Student: What is the target, and where does the binder sit?

Tutor: It is a DinB-like domain-containing protein from Exiguobacterium. The site combines a largely hydrophobic helical surface, neighbouring loops and an arginine-rich patch. Structures and outcomes alike are computed predictions, with nothing measured in a lab.

Student: The target sequence is: MAFEEVYLTAIQARFRAVREPAEQALGWLNEEQFHQTLAPDTNSVALLIQHMTNNMTSRWTDFLTTDGEKPDRNRDAEFVDQGHDKETLLTLWNDGWKLVESTLVSLTPDDLERTVLIRGEPHLVVDAIERQLAHYAYHTGQLIFLMKILLGPDFKPLTIPLPHQRH

The starting minibinder is: SYTEEELALAARILQLMNAIWDDDDDDEGDQSPEGRERRAQRARYQVELAELMFIFDQLTAQR

Computed backbone of the complex, before any changes:
Amino acid sequence: MAFEEVYLTAIQARFRAVREPAEQALGWLNEEQFHQTLAPDTNSVALLIQHMTNNMTSRWTDFLTTDGEKPDRNRDAEFVDQGHDKETLLTLWNDGWKLVESTLVSLTPDDLERTVLIRGEPHLVVDAIERQLAHYAYHTGQLIFLMKILLGPDFKPLTIPLPHQRH
Amino acid sequence: SYTEEELALAARILQLMNAIWDDDDDDEGDQSPEGRERRAQRARYQVELAELMFIFDQLTAQR
């Protein structure tokens, strides 16, 4: 099996692995918890979803043929609570991830050797993909940590519980 | 539920996580003084984050 085919299979699985645990926990939140913050200058779940999905739309729309930073992206608006209810936030989440996943599935081995622009700077396609994996892994870590705090005892294990968490 | 101390620590952890990650500004190849300072500051925040995560884990494990 050619390396490029192995890579494309593996990276699709890596993005799914980032998505799935955060998505499971999002389902446990009530409406108020999507908008709750722990302190000034911290993001709510809603703001993190707004940021991630706007980034997804910018980076992954027409991934091979247009700059990864779209000229009409409004980053400031990503961090202003738009008042979305749970259903709307989950729709944004699902649509953003569908765009990422369908883009990855559409790539061919030859595409991995290409260069794309992000804010006018050239990046190998592999680098552009890996940057987004790291970005989303980081933000899902923020989401999961925040949701653990918001849910408290209602947070269900996503992995094997550590011994000190058996109370 | 989490204590007041645990919630304050959790909030500081989230603030550090925000300060460490900048959507597209981390160019590891940037050799300017500004690039070096950004990487140094991120490294300092990462050390603090690791320390606070350890403390948080200890506090919450002892309930």

Is asparagine in place of binder Gln15 likely to gain or lose affinity?

Tutor: Likely to lose it. Gln15, in the first helix, hydrogen-bonds to the backbone of target Pro40 and rests against Thr42. The shorter asparagine only grazes that loop, probably lacking the reach. The starting design remains our baseline.

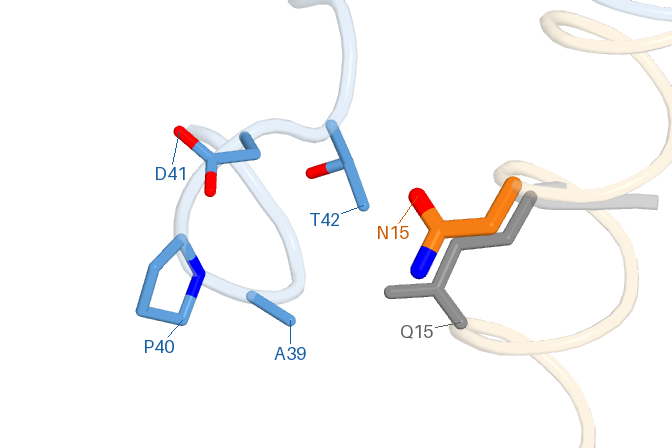
Asparagine in place of Gln15, with the old side chain gray, the new one orange, and target residues including Pro40 and Thr42 blue. Throughout, dashed lines are the polar contacts of just the one model drawn; some don't hold up in repeat predictions, and the text doesn't count them.

Student: Does glutamate in place of Asp22 retain, exceed or fall short of the baseline's binding?

Tutor: It is predicted to retain it. This loop aspartate only brushes target Arg75, and glutamate finds no lasting partner. The baseline stays.

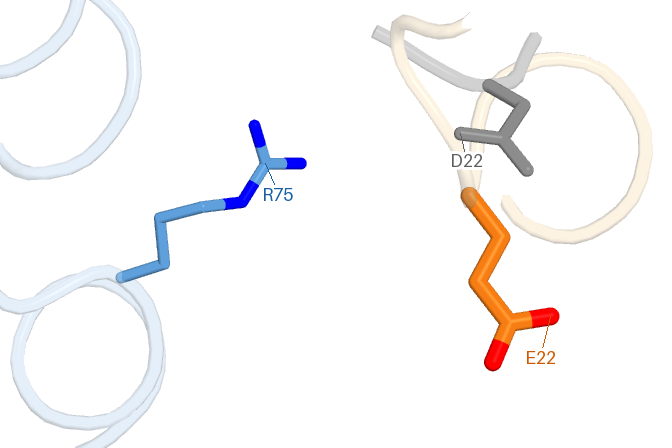
Glutamate in place of Asp22, with target Arg75.

Student: Take glutamine in place of Tyr2, valine in place of Ala11 and leucine in place of Met17: help, hindrance or neither?

Tutor: A predicted hindrance. Binder position 2 loses target Ile149, position 11 loses Leu38, and position 17 loses Tyr138 while keeping Gln142. Binder Phe56 also leaves Ile149. This candidate cannot show which loss matters most.

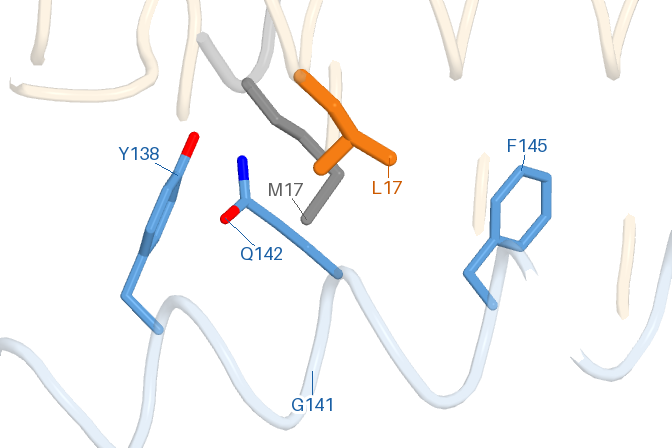
Leucine in place of Met17, with target Tyr138, Gln142 and Phe145.

Student: Would glutamine in place of Asp57 gain or lose affinity?

Tutor: Likely neither. Both residues at this second-helix position lack a steady contact with the target, and the baseline keeps aspartate.

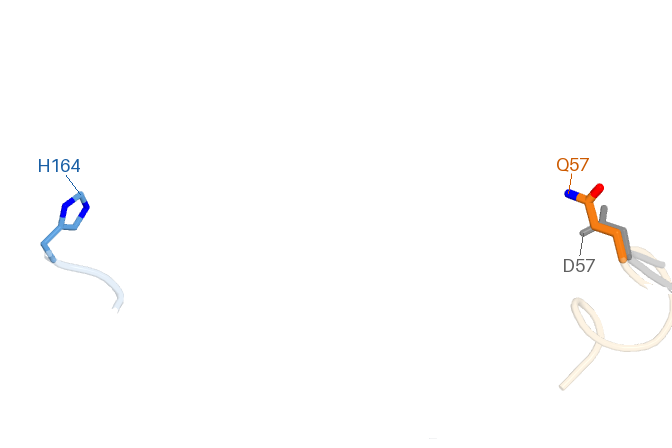
Glutamine in place of Asp57, with target His164.

Student: How does a candidate with glutamate in place of Met53, leucine in place of Asp57 and proline in place of Ala61 compare?

Tutor: Its predicted binding falls short. Position 53 loses a faint touch on target Phe145, and binder Ile20 leaves target Tyr138. None of the new residues engages the target. Proline may disturb the second helix, but its effect is not isolated.

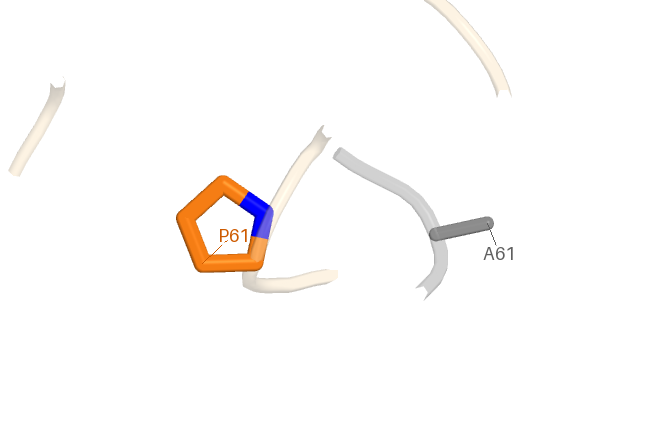
Proline in place of Ala61, with the old binder laid onto the new pose.

Student: What is your verdict on glutamate in place of Tyr2?

Tutor: A hindrance, by prediction. The tyrosine, in a binder loop, lies against target Ile149, and glutamate gives up that contact. A charged side chain is probably a poor substitute for a ring on this hydrophobic surface.

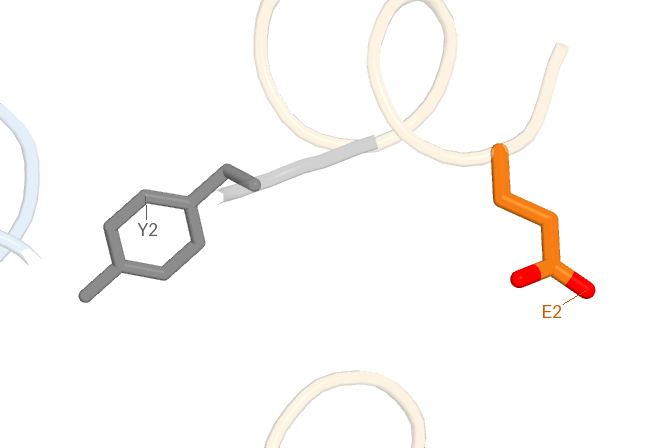
Glutamate in place of Tyr2, with the old binder laid onto the new pose.

Student: Is glutamate in place of Asp24 likely to raise or lower affinity?

Tutor: Neither; predicted affinity holds. This loop position keeps its salt bridge to target Arg119 and adds bridges to Arg59 and Arg73, hydrogen bonds with Asn55 and Arg131, and contact with His135. It stays near the target's like-charged Glu69. The contacts do not explain the lack of gain, and Asp24 stays.

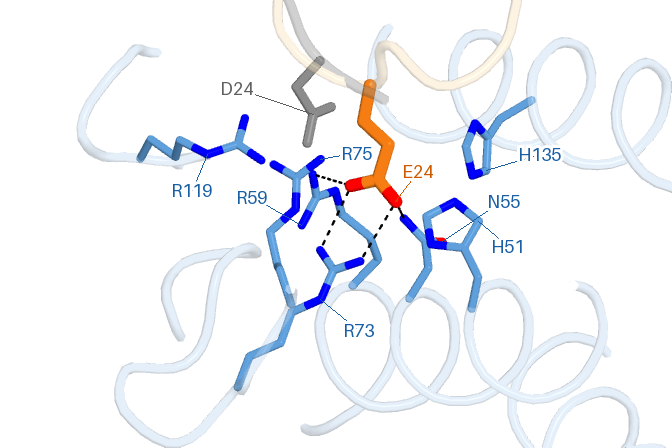
Glutamate in place of Asp24, with target Asn55, Arg59, Arg73 and Arg119.

Student: Does glutamate in place of Asp23 match, exceed or fall short of the baseline?

Tutor: It exceeds it in predicted binding. The loop aspartate already hydrogen-bonds to target Asn55, pairs with Arg73 and touches His135. Glutamate keeps these and adds salt bridges to Arg59 and Arg75. Its extra reach into the arginines seems to outweigh approaching target Glu69 and losing binder Ile20's contact with target Tyr138. This becomes the baseline.

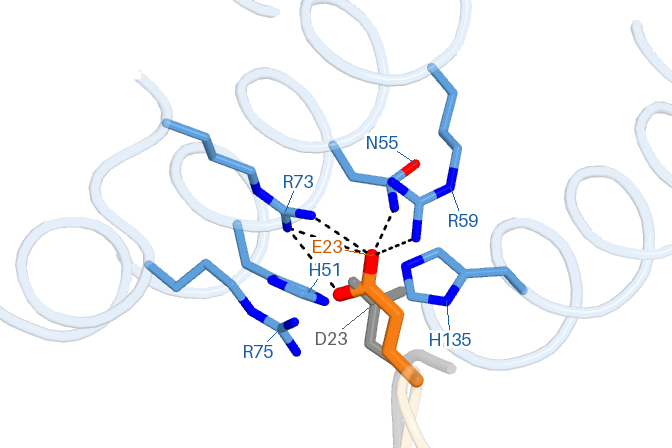
Glutamate in place of Asp23, with target Asn55, Arg59, Arg73 and Arg75.

Student: Is histidine in place of Met17 a help, a hindrance or neither?

Tutor: A computed hindrance. Both residues lie against target Tyr138 and Gln142 and hydrogen-bond to Tyr138, so those contacts do not explain it. Flexible, nonpolar methionine may fit better than a polar ring. Binder Glu23 also comes near the like charge of target Glu78.

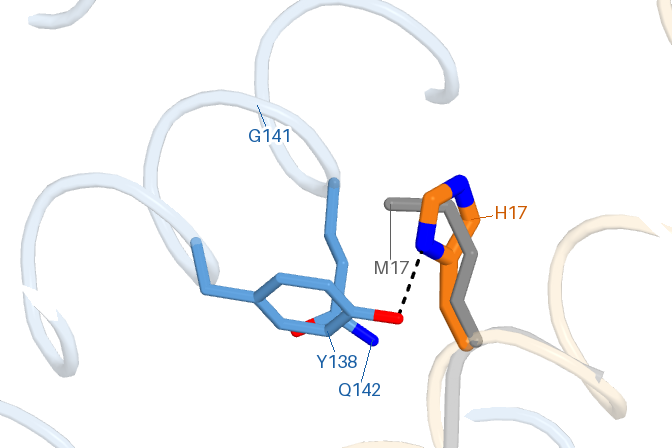
Histidine in place of Met17, with target Tyr138, Gly141 and Gln142.

Student: Would aspartate in place of Asn18 gain or lose affinity?

Tutor: Likely neither. This first-helix position keeps its hydrogen bond to target Gln142 and adds bonds to the backbone and side chain of Asn43, without a clear benefit. The baseline is unchanged.

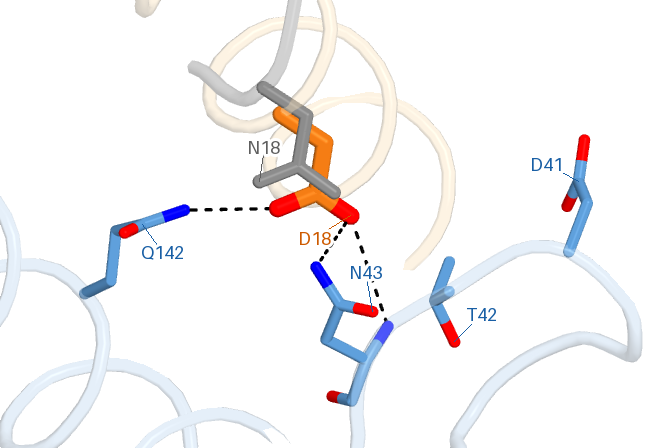
Aspartate in place of Asn18, with target Asn43 and Gln142.

Student: How does valine in place of Leu14 compare with the baseline?

Tutor: It is expected to retain its binding. The smaller side chain keeps target Leu38 and Phe145 and trades Leu146 for Thr42. Nearby, binder Ile20 replaces Met17 in leaning on target Tyr138. These exchanges appear to balance, so the baseline stands.

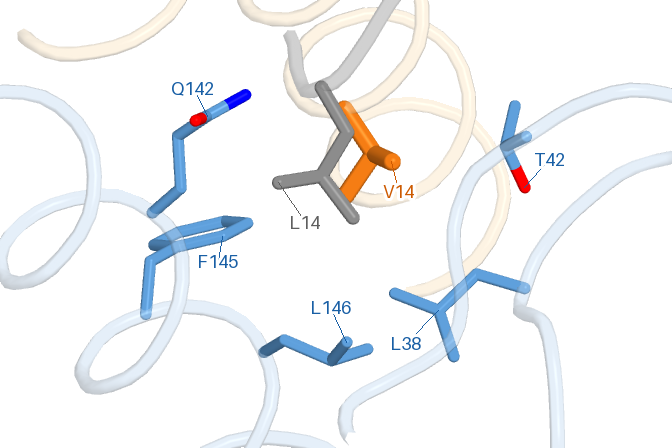
Valine in place of Leu14, with target Leu38, Thr42, Phe145 and Leu146.

Student: And your verdict on isoleucine in place of Leu9, valine in place of Leu14 and glutamate in place of Thr60?

Tutor: A predicted help, and all three enter the baseline. Glu60, in the second helix, forms a salt bridge with target Lys148 where threonine had no partner. Val14 makes the same trade as before, and position 9 stays off the interface. Binder Trp21 gains target His139, while Met17 stops leaning on target Tyr138. Since valine alone is neutral, the bridge is a plausible cause, but no candidate isolates it.

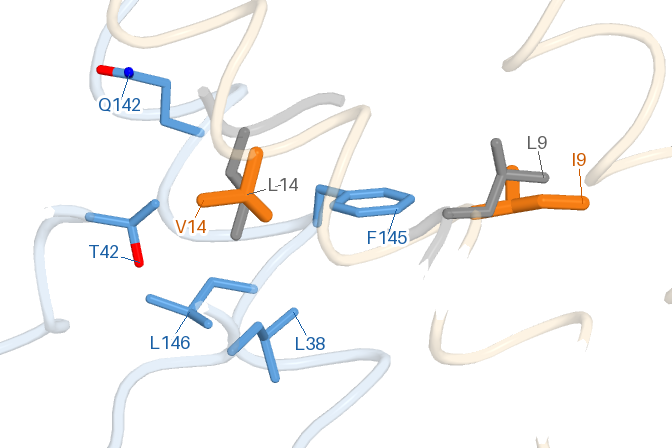
Valine in place of Leu14 and isoleucine in place of Leu9, with target Leu38, Thr42 and Phe145.

Student: On this baseline, is aspartate in place of Asn18 likely to gain or lose affinity?

Tutor: Likely to gain, and it is carried forward. Aspartate again keeps target Gln142 and adds hydrogen bonds to Asn43, but now also nestles against Asn43, while binder Ile20 regains target Tyr138. The intervening changes may seat the helix more closely, so a change that is neutral in one setting can help in another.

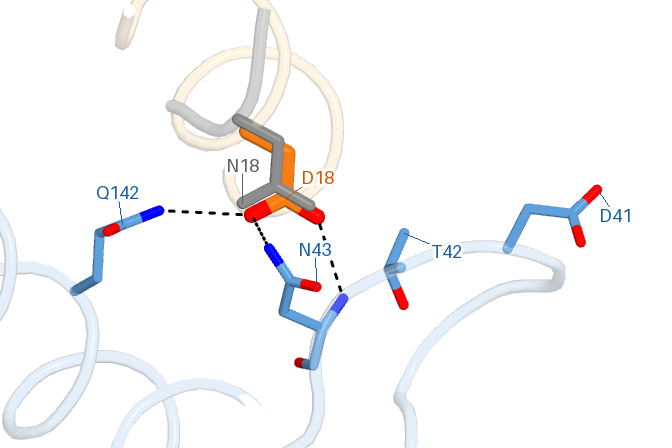
Aspartate in place of Asn18, with target Thr42, Asn43 and Gln142.

Student: With leucine in place of Ile13, threonine in place of Trp21 and glutamine in place of Asp24, where does binding stand?

Tutor: Short of the baseline, by prediction. Leu13 still meets target Phe145. Thr21 keeps target Tyr138 and His139 but loses His135 and the hydrogen bond to His139. Neutral Gln24 loses the salt bridges to target Arg75 and Arg119. Either loop change could be responsible, and leucine is not ruled out.

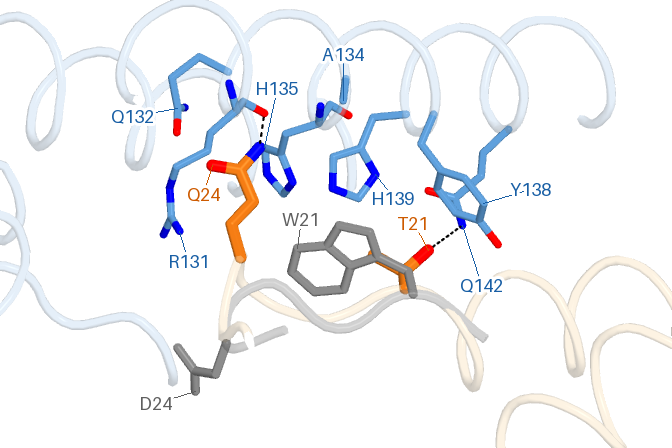
Threonine in place of Trp21 and glutamine in place of Asp24, with target His135, Tyr138 and His139.

Student: Do phenylalanine in place of Ala10, tyrosine in place of Asp18 and glutamate in place of Asp26 help or hinder?

Tutor: They are predicted to hinder severely. The binder cannot be placed reliably, so its new contacts are unknown. In the baseline, Ala10 fits against target Phe145 and Ile149, Asp18 bonds to target Asn43 and Gln142, and Asp26 has no regular partner. Bulky rings might crowd the first helix off the target, though that is only an inference.

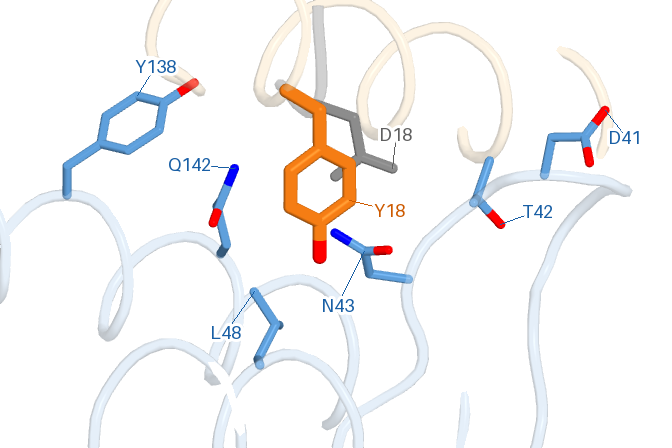
Tyrosine in place of Asp18, with target Asn43, Tyr138 and Gln142.

Student: Would glycine in place of Ala10, aspartate in place of Glu23 and isoleucine in place of Glu60 gain or lose affinity?

Tutor: Likely lose it. Gly10 only skims target Leu38 and Phe145, Asp23 keeps just a faint contact with target Arg75, and Ile60 cannot pair with target Lys148. New contacts from binder Tyr2 and Asp24 apparently fail to compensate, and the blame cannot be divided.

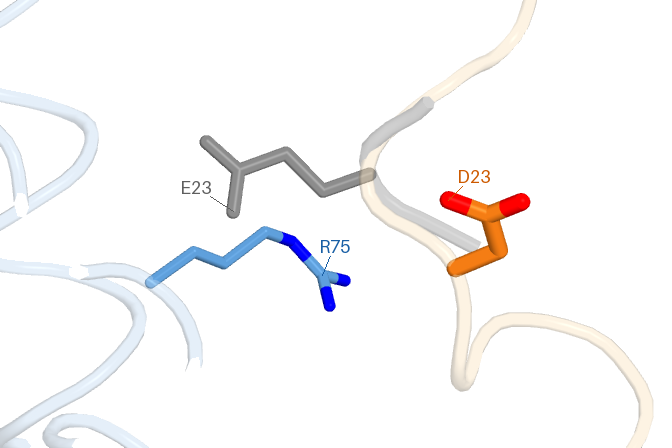
Aspartate in place of Glu23, with target Arg75 and the old binder laid onto the new pose.

Student: Does serine in place of Asp26 retain, exceed or fall short of the baseline's binding?

Tutor: It retains it, as modelled. Neither loop residue holds on to the target, though binder Ile20 slips off target Tyr138. The baseline keeps aspartate.

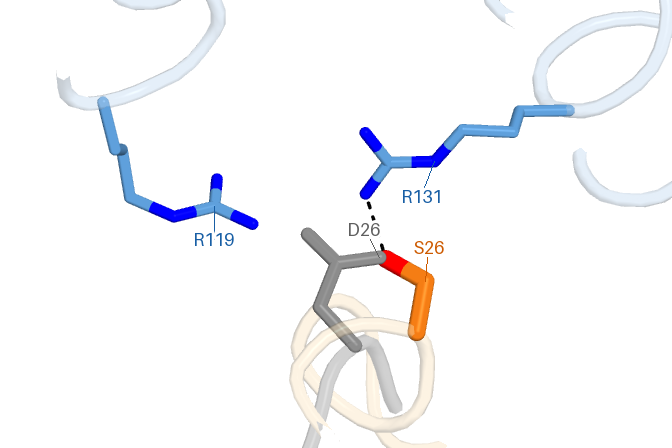
Serine in place of Asp26, with target Arg119 and Arg131.

Student: Which design is best overall?

Tutor: The one carrying Ile9, Val14, Asp18, Glu23 and Glu60. It is predicted to bind far better than the start, with a confidently modelled interface. Its sequence is: SYTEEELAIAARIVQLMDAIWDEDDDDEGDQSPEGRERRAQRARYQVELAELMFIFDQLEAQR

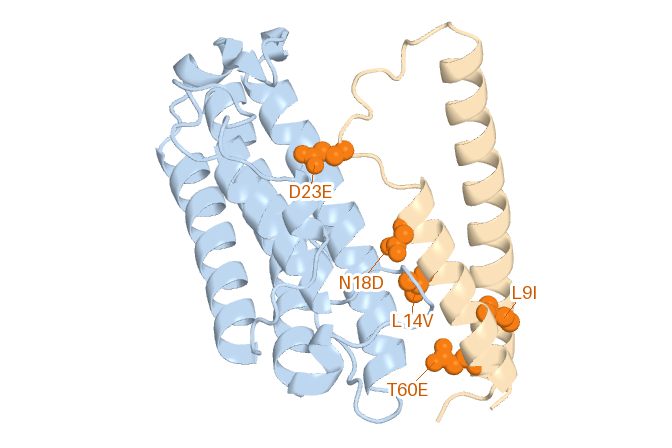
The final complex, target pale blue and binder pale orange, with side chains that differ from the start as orange spheres.

Student: So what does this target want from a binder?

Tutor: The predictions favor a hydrophobic face over target Leu38, Phe145 and Ile149: aromatic Tyr2 and Phe56, small Ala10 and Ala11, Ile13, and leucine or valine at 14. Binder Met17 and the large ring of Trp21 suit the surface around target Tyr138, His139 and Gln142.

They also favor well-placed acids on the binder: Asp18 for target Asn43 and Gln142, the longer glutamate at 23 and either acid at 24 for the arginines, and probably Glu60 for target Lys148. Single changes at binder positions 22, 26 and 57 make little difference.

They disfavor shortening Gln15, glutamate at 2 and histidine at 17. Less certainly, since these changes come in groups, they argue against bulky rings at 10 and 18, glycine at 10, shrinking Trp21, neutralizing Asp24 and proline in the second helix.